Q: The target is a winged helix family transcriptional regulator from Erysipelotrichaceae: MMTNYPSKSRYVALEGAIVYDSQTQTIRTPKTIVALTPSERRIVRRLVENQGEVVSREQLMLDLWNTSEYIGEGTLTTHISRLRRKLKRQIGCGLIQTVKGKGYKLPKR

The starting nanobody, numbered sequentially along its chain, is: QVQLQESGGGLVQPGGSLRLSCAASGSVSSISLMGWYRQTPGNQRELVATILPSGSAEYADSLKGRFTISRENAENTVYLQMNSLKPEDTAIYYCKYMQKVSGSSTAAYWGQGTQVTVSS

Folding the sequences together gives this model.
Amino acid sequence: MMTNYPSKSRYVALEGAIVYDSQTQTIRTPKTIVALTPSERRIVRRLVENQGEVVSREQLMLDLWNTSEYIGEGTLTTHISRLRRKLKRQIGCGLIQTVKGKGYKLPKR
Amino acid sequence: QVQLQESGGGLVQPGGSLRLSCAASGSVSSISLMGWYRQTPGNQRELVATILPSGSAEYADSLKGRFTISRENAENTVYLQMNSLKPEDTAIYYCKYMQKVSGSSTAAYWGQGTQVTVSS
Repeated sequence: MMTNYPSKSRYVALEGAIVYDSQTQTIRTPKTIVALTPSERRIVRRLVENQGEVVSREQLMLDLWNTSEYIGEGTLTTHISRLRRKLKRQIGCGLIQTVKGKGYKLPKR
Repeated sequence: QVQLQESGGGLVQPGGSLRLSCAASGSVSSISLMGWYRQTPGNQRELVATILPSGSAEYADSLKGRFTISRENAENTVYLQMNSLKPEDTAIYYCKYMQKVSGSSTAAYWGQGTQVTVSS
């Protein structure tokens, strides 16, 4: 009989040697720890929680509803694009895929 | 439980205007996304526009500036101003309300729909 197995782990494998640390809300490689802004943390957390699945634009907008970066600095598309560029620059991989007309996802490893 | 009351639909000539409204009541939250979707027979519902409490709004690419979404937060009411209406805007328009419930959980609610008919 199966015991009650935890549904979450602290470290989530992303691509290659890249992991997400759910306790610190950072993205890590063996050489680099990427710090995330409040808006970036909310985007990444939602995507990781649904890894392999499309997260709708509406869900991400609701997650960002009161962050100063979102209110002051344009659309969800802009924030995703900036985050993707930041990740590519710091760890060599943008990670986040756009699913045209639907939303965004983090692929399964 | 959240209840949605839609109004403002009807019959209009091409080039005309309509204003839809949708009031949310019951267990509503200040942390909510409100929006409008529309559906024609044989097709999936499609996004028209969504709006956050801050006033930040997003529109379907096809709007071309003819539709404007707004909200009155104190009354939990969302509006869709539709101008320069065309026969292809004929559809059932649905109000959607999404809110955080707890933690990462959300709940979504749909109105019953209101018919907009643009007859040539």

A: All structures and binding outcomes here are predictions, with no measurements behind them.

Q: What does the first step, Glu58Arg/Ser104Ala in the binder, do?

A: Binder Glu58 forms a salt bridge with target Arg57, and Ser104 a backbone hydrogen bond with target Arg46. Predicted binding is greatly reduced. No reliable pose emerges, though repulsion between arginines 58 and 57 is a plausible cause.

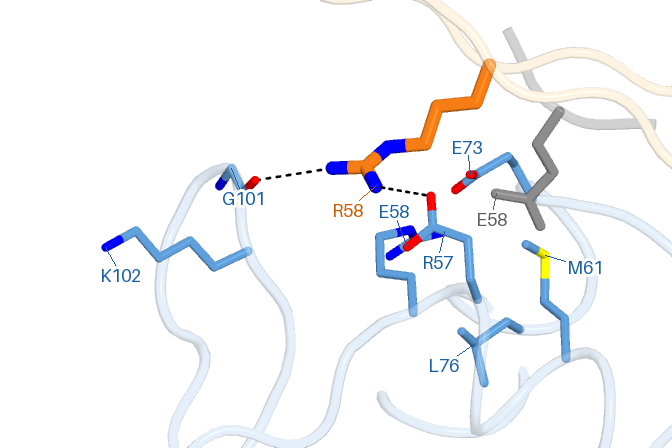
Glu58Arg, old side chain gray and new orange, with target residues including Arg57 and Met61 in blue. Only one of the repeated predictions is pictured each time, with dashes for its possible hydrogen bonds; a bond that most other predictions lack is treated as absent in the text.

Q: And Lys100Arg/Gly103Trp?

A: Lys100 lies against target Leu62, near Arg46; Gly103 has no stable partner. Predicted binding is improved, making this the baseline. Arg100 gains a salt bridge to target Asp63, while Trp103 rests against target Arg42, Arg45, Arg46 and Asp63 and hydrogen-bonds to Glu49. Either addition could be responsible.

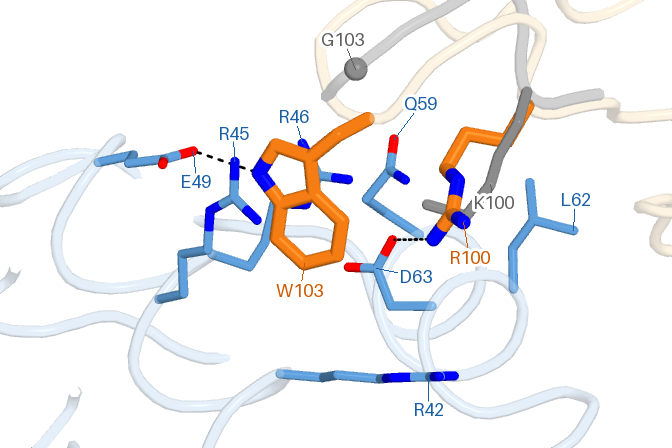
Lys100Arg/Gly103Trp with target Arg42, Arg45, Arg46, Glu49 and Asp63.

Q: What about Ser54Tyr/Ser56Asn/Thr106Ser?

A: Ser54 touches target Ile71, Ser56 grazes target Tyr70, and Thr106 hydrogen-bonds to target Gln59. The step is predicted to weaken binding sharply. Tyr54 and Asn56 add contacts, while Ser106 keeps the bond but loses its packing against Gln59, so threonine's methyl may matter.

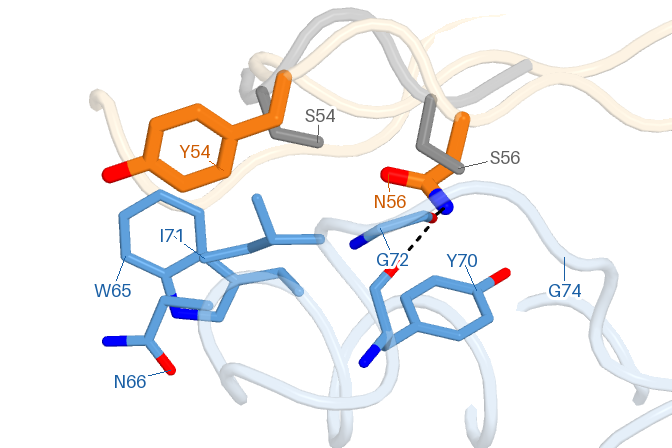
Ser54Tyr/Ser56Asn with target Trp65, Asn66, Tyr70 and Ile71.

Q: How does Ser54Tyr/Glu58Asp fare?

A: Ser54 meets target Ile71; binder Glu58 reaches target Arg57, Met61 and the Leu76 backbone. Predicted binding is essentially unchanged, so the baseline stays. Tyr54 only brushes the target. Asp58 loses the backbone bond but keeps the salt bridge, which may suffice.

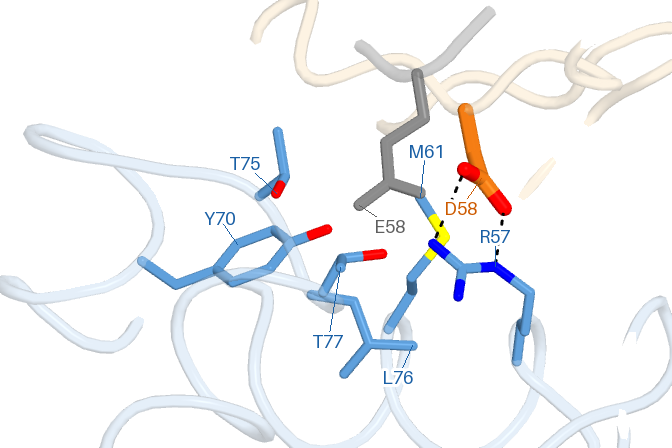
Glu58Asp with target Arg57, Met61 and Leu76.

Q: And Ile31Val/Leu52Ile/Ser54Gly?

A: Ile31 and Leu52 share target Trp65, Leu52 also covers target Met61 and Tyr70, and Ser54 meets target Ile71. Predicted binding is about the same, and nothing is kept. Val31 and Ile52 preserve their contacts, probably through similar hydrophobic shapes; Gly54 just skims Trp65.

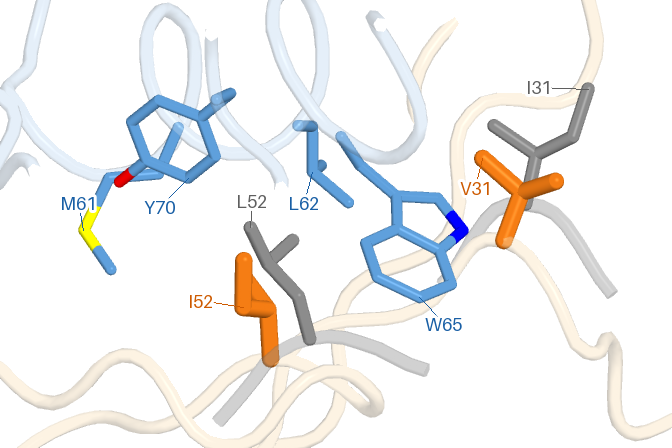
Ile31Val/Leu52Ile with target Met61, Trp65 and Tyr70.

Q: What happens with Leu52Ala/Thr106Ser?

A: Leu52 spans target Met61, Trp65 and Tyr70, while Thr106 holds target Gln59. Predicted binding is reduced. Ala52 retains only Trp65 and Ser106 hardly reaches the target, suggesting that the smaller side chains leave gaps.

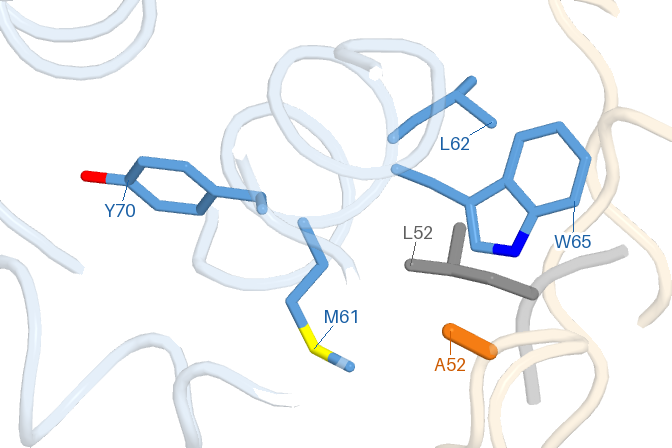
Leu52Ala with target Met61, Trp65 and Tyr70.

Q: What of Ser56Asn/Glu58Asp/Ala108Arg?

A: Ser56 grazes target Tyr70, binder Glu58 pairs with target Arg57, and Ala108 has no lasting contact. These substitutions are predicted to strengthen binding and join the baseline. Asn56 hydrogen-bonds to the target backbone at Tyr70 and Gly74, Asp58 keeps the salt bridge, and Arg108 bonds to target Gln59. The added hydrogen bonds probably help.

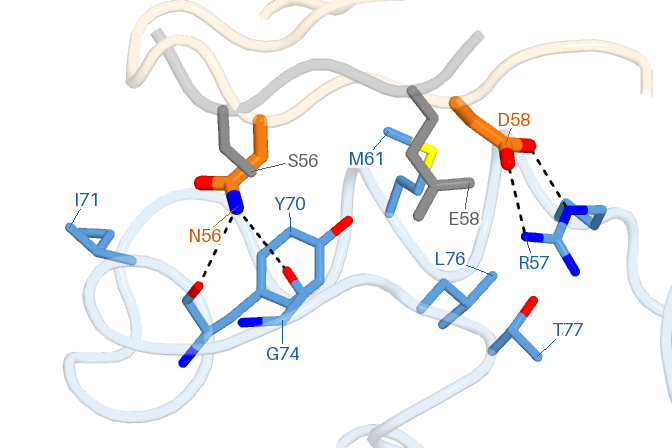
Ser56Asn/Glu58Asp with target Arg57, Tyr70 and Gly74.

Q: And Ser54Tyr/Ala57His?

A: Ser54 sits against target Ile71, and Ala57 brushes target Met61. Predicted binding is improved, and both carry forward. Tyr54 now covers target Trp65, Asn66 and Ile71, while His57 remains peripheral. Aromatic packing may contribute, but tyrosine's earlier showings suggest it depends on the accompanying residues.

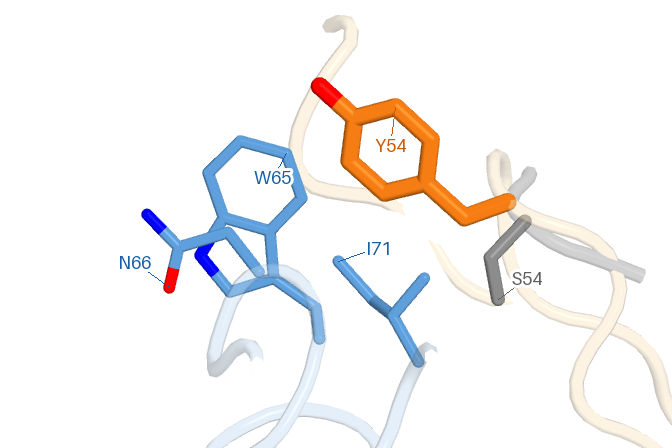
Ser54Tyr with target Trp65, Asn66 and Ile71.

Q: What does Asp58Asn/Thr106Tyr do?

A: Asp58 pairs with target Arg57, and Thr106 bonds to target Gln59. Predicted binding is much reduced. Asn58 trades the salt bridge for a hydrogen bond. Tyr106 reaches target Arg46 and Asp63, but neither it nor binder Arg108 bonds to Gln59. Lost charge or added bulk could be to blame.

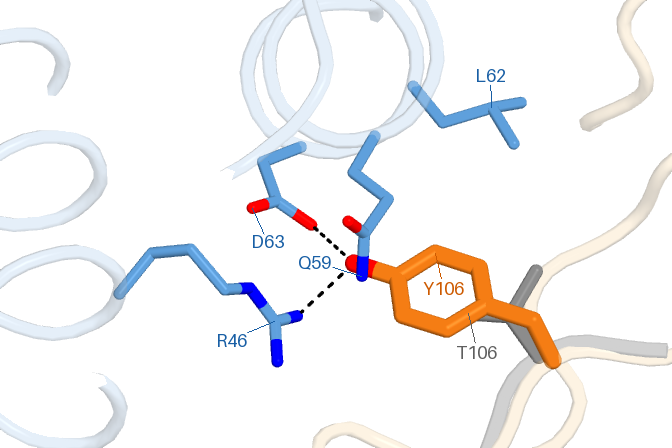
Thr106Tyr with target Arg46, Gln59, Leu62 and Asp63.

Q: How about Tyr54Phe/Asn56His?

A: Tyr54 covers target Trp65, Asn66 and Ile71; Asn56 bonds to target Tyr70's backbone. This pair is predicted to weaken binding greatly. Phe54 loses Asn66, while His56 still bonds to the backbone. The hydroxyl may matter, but the contacts hardly explain so large a drop.

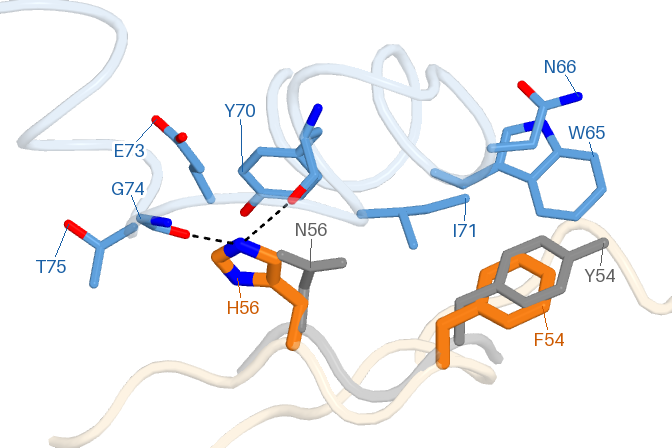
Tyr54Phe/Asn56His with target Trp65, Asn66, Tyr70 and Gly74.

Q: And Ser30Pro/Leu33Met?

A: Ser30 skims target Trp65, and Leu33 lies against target Glu58 and Met61. Predicted binding is sharply reduced. The contacts stay the same and offer no explanation; proline might constrain the CDR1 loop unfavorably.

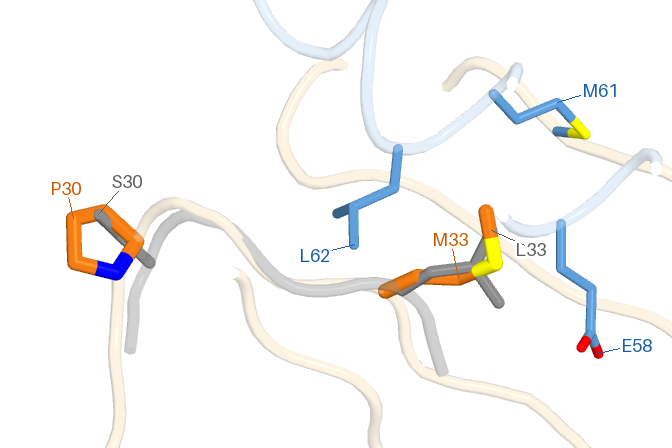
Ser30Pro/Leu33Met with target Glu58, Met61 and Leu62.

Q: What follows from Arg100Ile/Arg108Lys?

A: Arg100 pairs with target Asp63, and Arg108 bonds to target Gln59. The step is predicted to weaken binding severely. Ile100 touches target Leu62 instead, and Lys108 finds no steady partner. Losing both polar links probably outweighs any relief of repulsion from target Arg46.

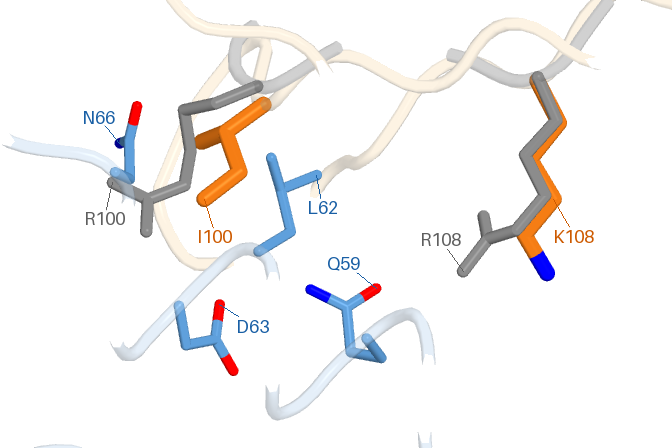
Arg100Ile/Arg108Lys with target Gln59, Leu62 and Asp63.

Q: And Leu52Phe/Asn56Lys?

A: Leu52 nestles among target Met61, Leu62, Trp65 and Tyr70, and Asn56 bonds to that tyrosine's backbone. Predicted binding is greatly reduced. Lys56 keeps backbone bonding, but Phe52 loses Tyr70, so the ring may fit poorly.

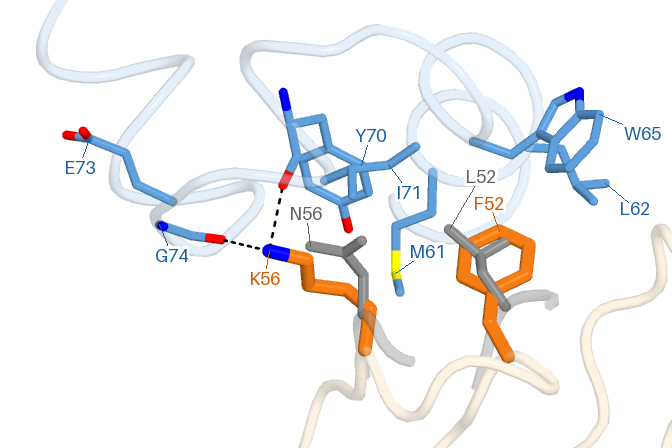
Leu52Phe/Asn56Lys with target Met61, Trp65, Tyr70 and Gly74.

Q: What about Leu52Phe/Asp58Gln?

A: Leu52 fills that same patch, and Asp58 pairs with target Arg57. Again predicted binding is much reduced. Phe52 misses target Tyr70, Gln58 forms no salt bridge, and binder Tyr54 loses target Asn66 and Ile71. Both shape and charge may contribute.

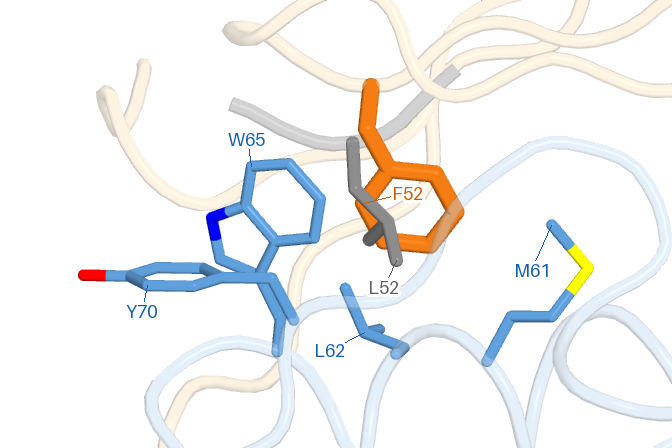
Leu52Phe with target Met61, Leu62, Trp65 and Tyr70.

Q: How does Leu33Tyr/Asn56Phe fare?

A: Leu33 contacts target Glu58 and Met61; Asn56 holds target Tyr70's backbone. These substitutions are predicted to weaken binding heavily. Tyr33 loses Met61, and Phe56 lies against target Trp65 and Gly74 without the hydrogen bond. Binder Leu52 also loses Tyr70, suggesting that the rings disturb neighboring packing.

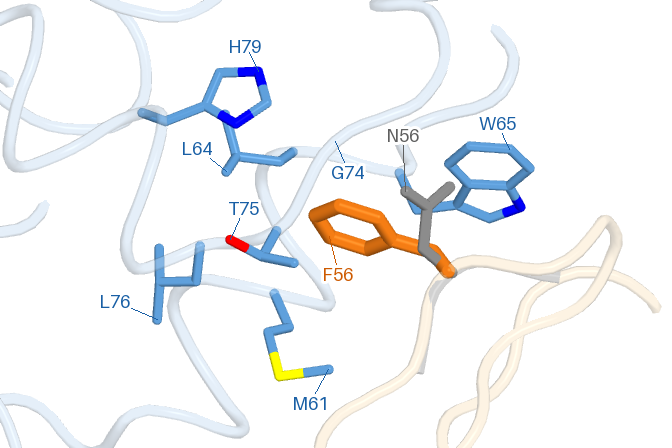
Asn56Phe with target Met61, Trp65 and Gly74.

Q: And Ile31Ser/Ser32Asn?

A: Ile31 rests on target Trp65, and Ser32 grazes target Leu62. Predicted binding is effectively unchanged, and the baseline stands. Both replacements keep those contacts, so these positions seem tolerant.

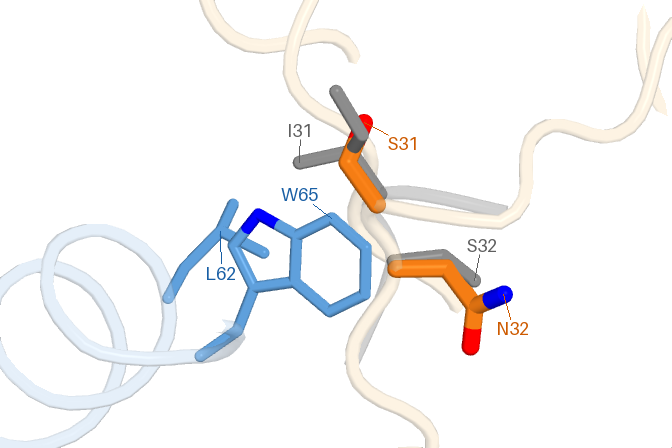
Ile31Ser/Ser32Asn with target Leu62 and Trp65.

Q: Which design is best overall?

A: The one carrying Ser54Tyr/Ser56Asn/Ala57His/Glu58Asp/Lys100Arg/Gly103Trp/Ala108Arg, whose predicted binding is greatly improved over the start: QVQLQESGGGLVQPGGSLRLSCAASGSVSSISLMGWYRQTPGNQRELVATILPYGNHDYADSLKGRFTISRENAENTVYLQMNSLKPEDTAIYYCKYMQRVSWSSTARYWGQGTQVTVSS

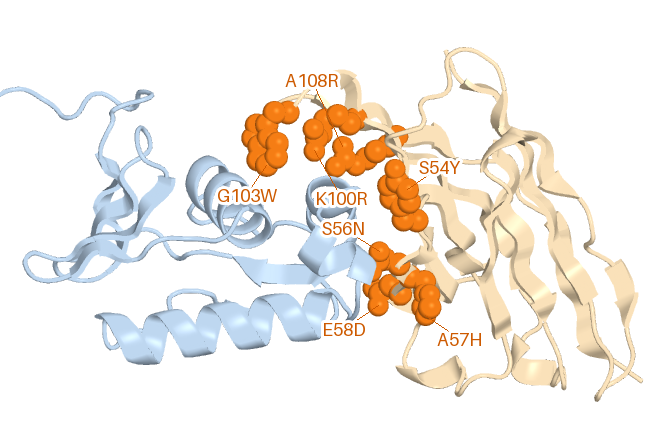
The final complex, with the target pale blue, the binder pale orange and substituted side chains as orange spheres.

Q: What does this target want from a binder?

A: The predictions favor a medium-sized aliphatic residue at binder position 52, against target Met61, Trp65 and Tyr70. Around it they favor binder Leu33, Tyr54 for broad packing, Asn56 for backbone hydrogen bonding, and either acidic residue at 58 to pair with target Arg57. In CDR3, they favor Arg100 opposite target Asp63, Trp103 along the target's arginine-rich helix, and Thr106 and Arg108 beside target Gln59.

They disfavor designs that remove the charge at binder position 58 or 100, put alanine or phenylalanine at 52, enlarge Leu33 or Asn56, or replace Thr106. Because every step combines substitutions, each single-position preference remains an inference.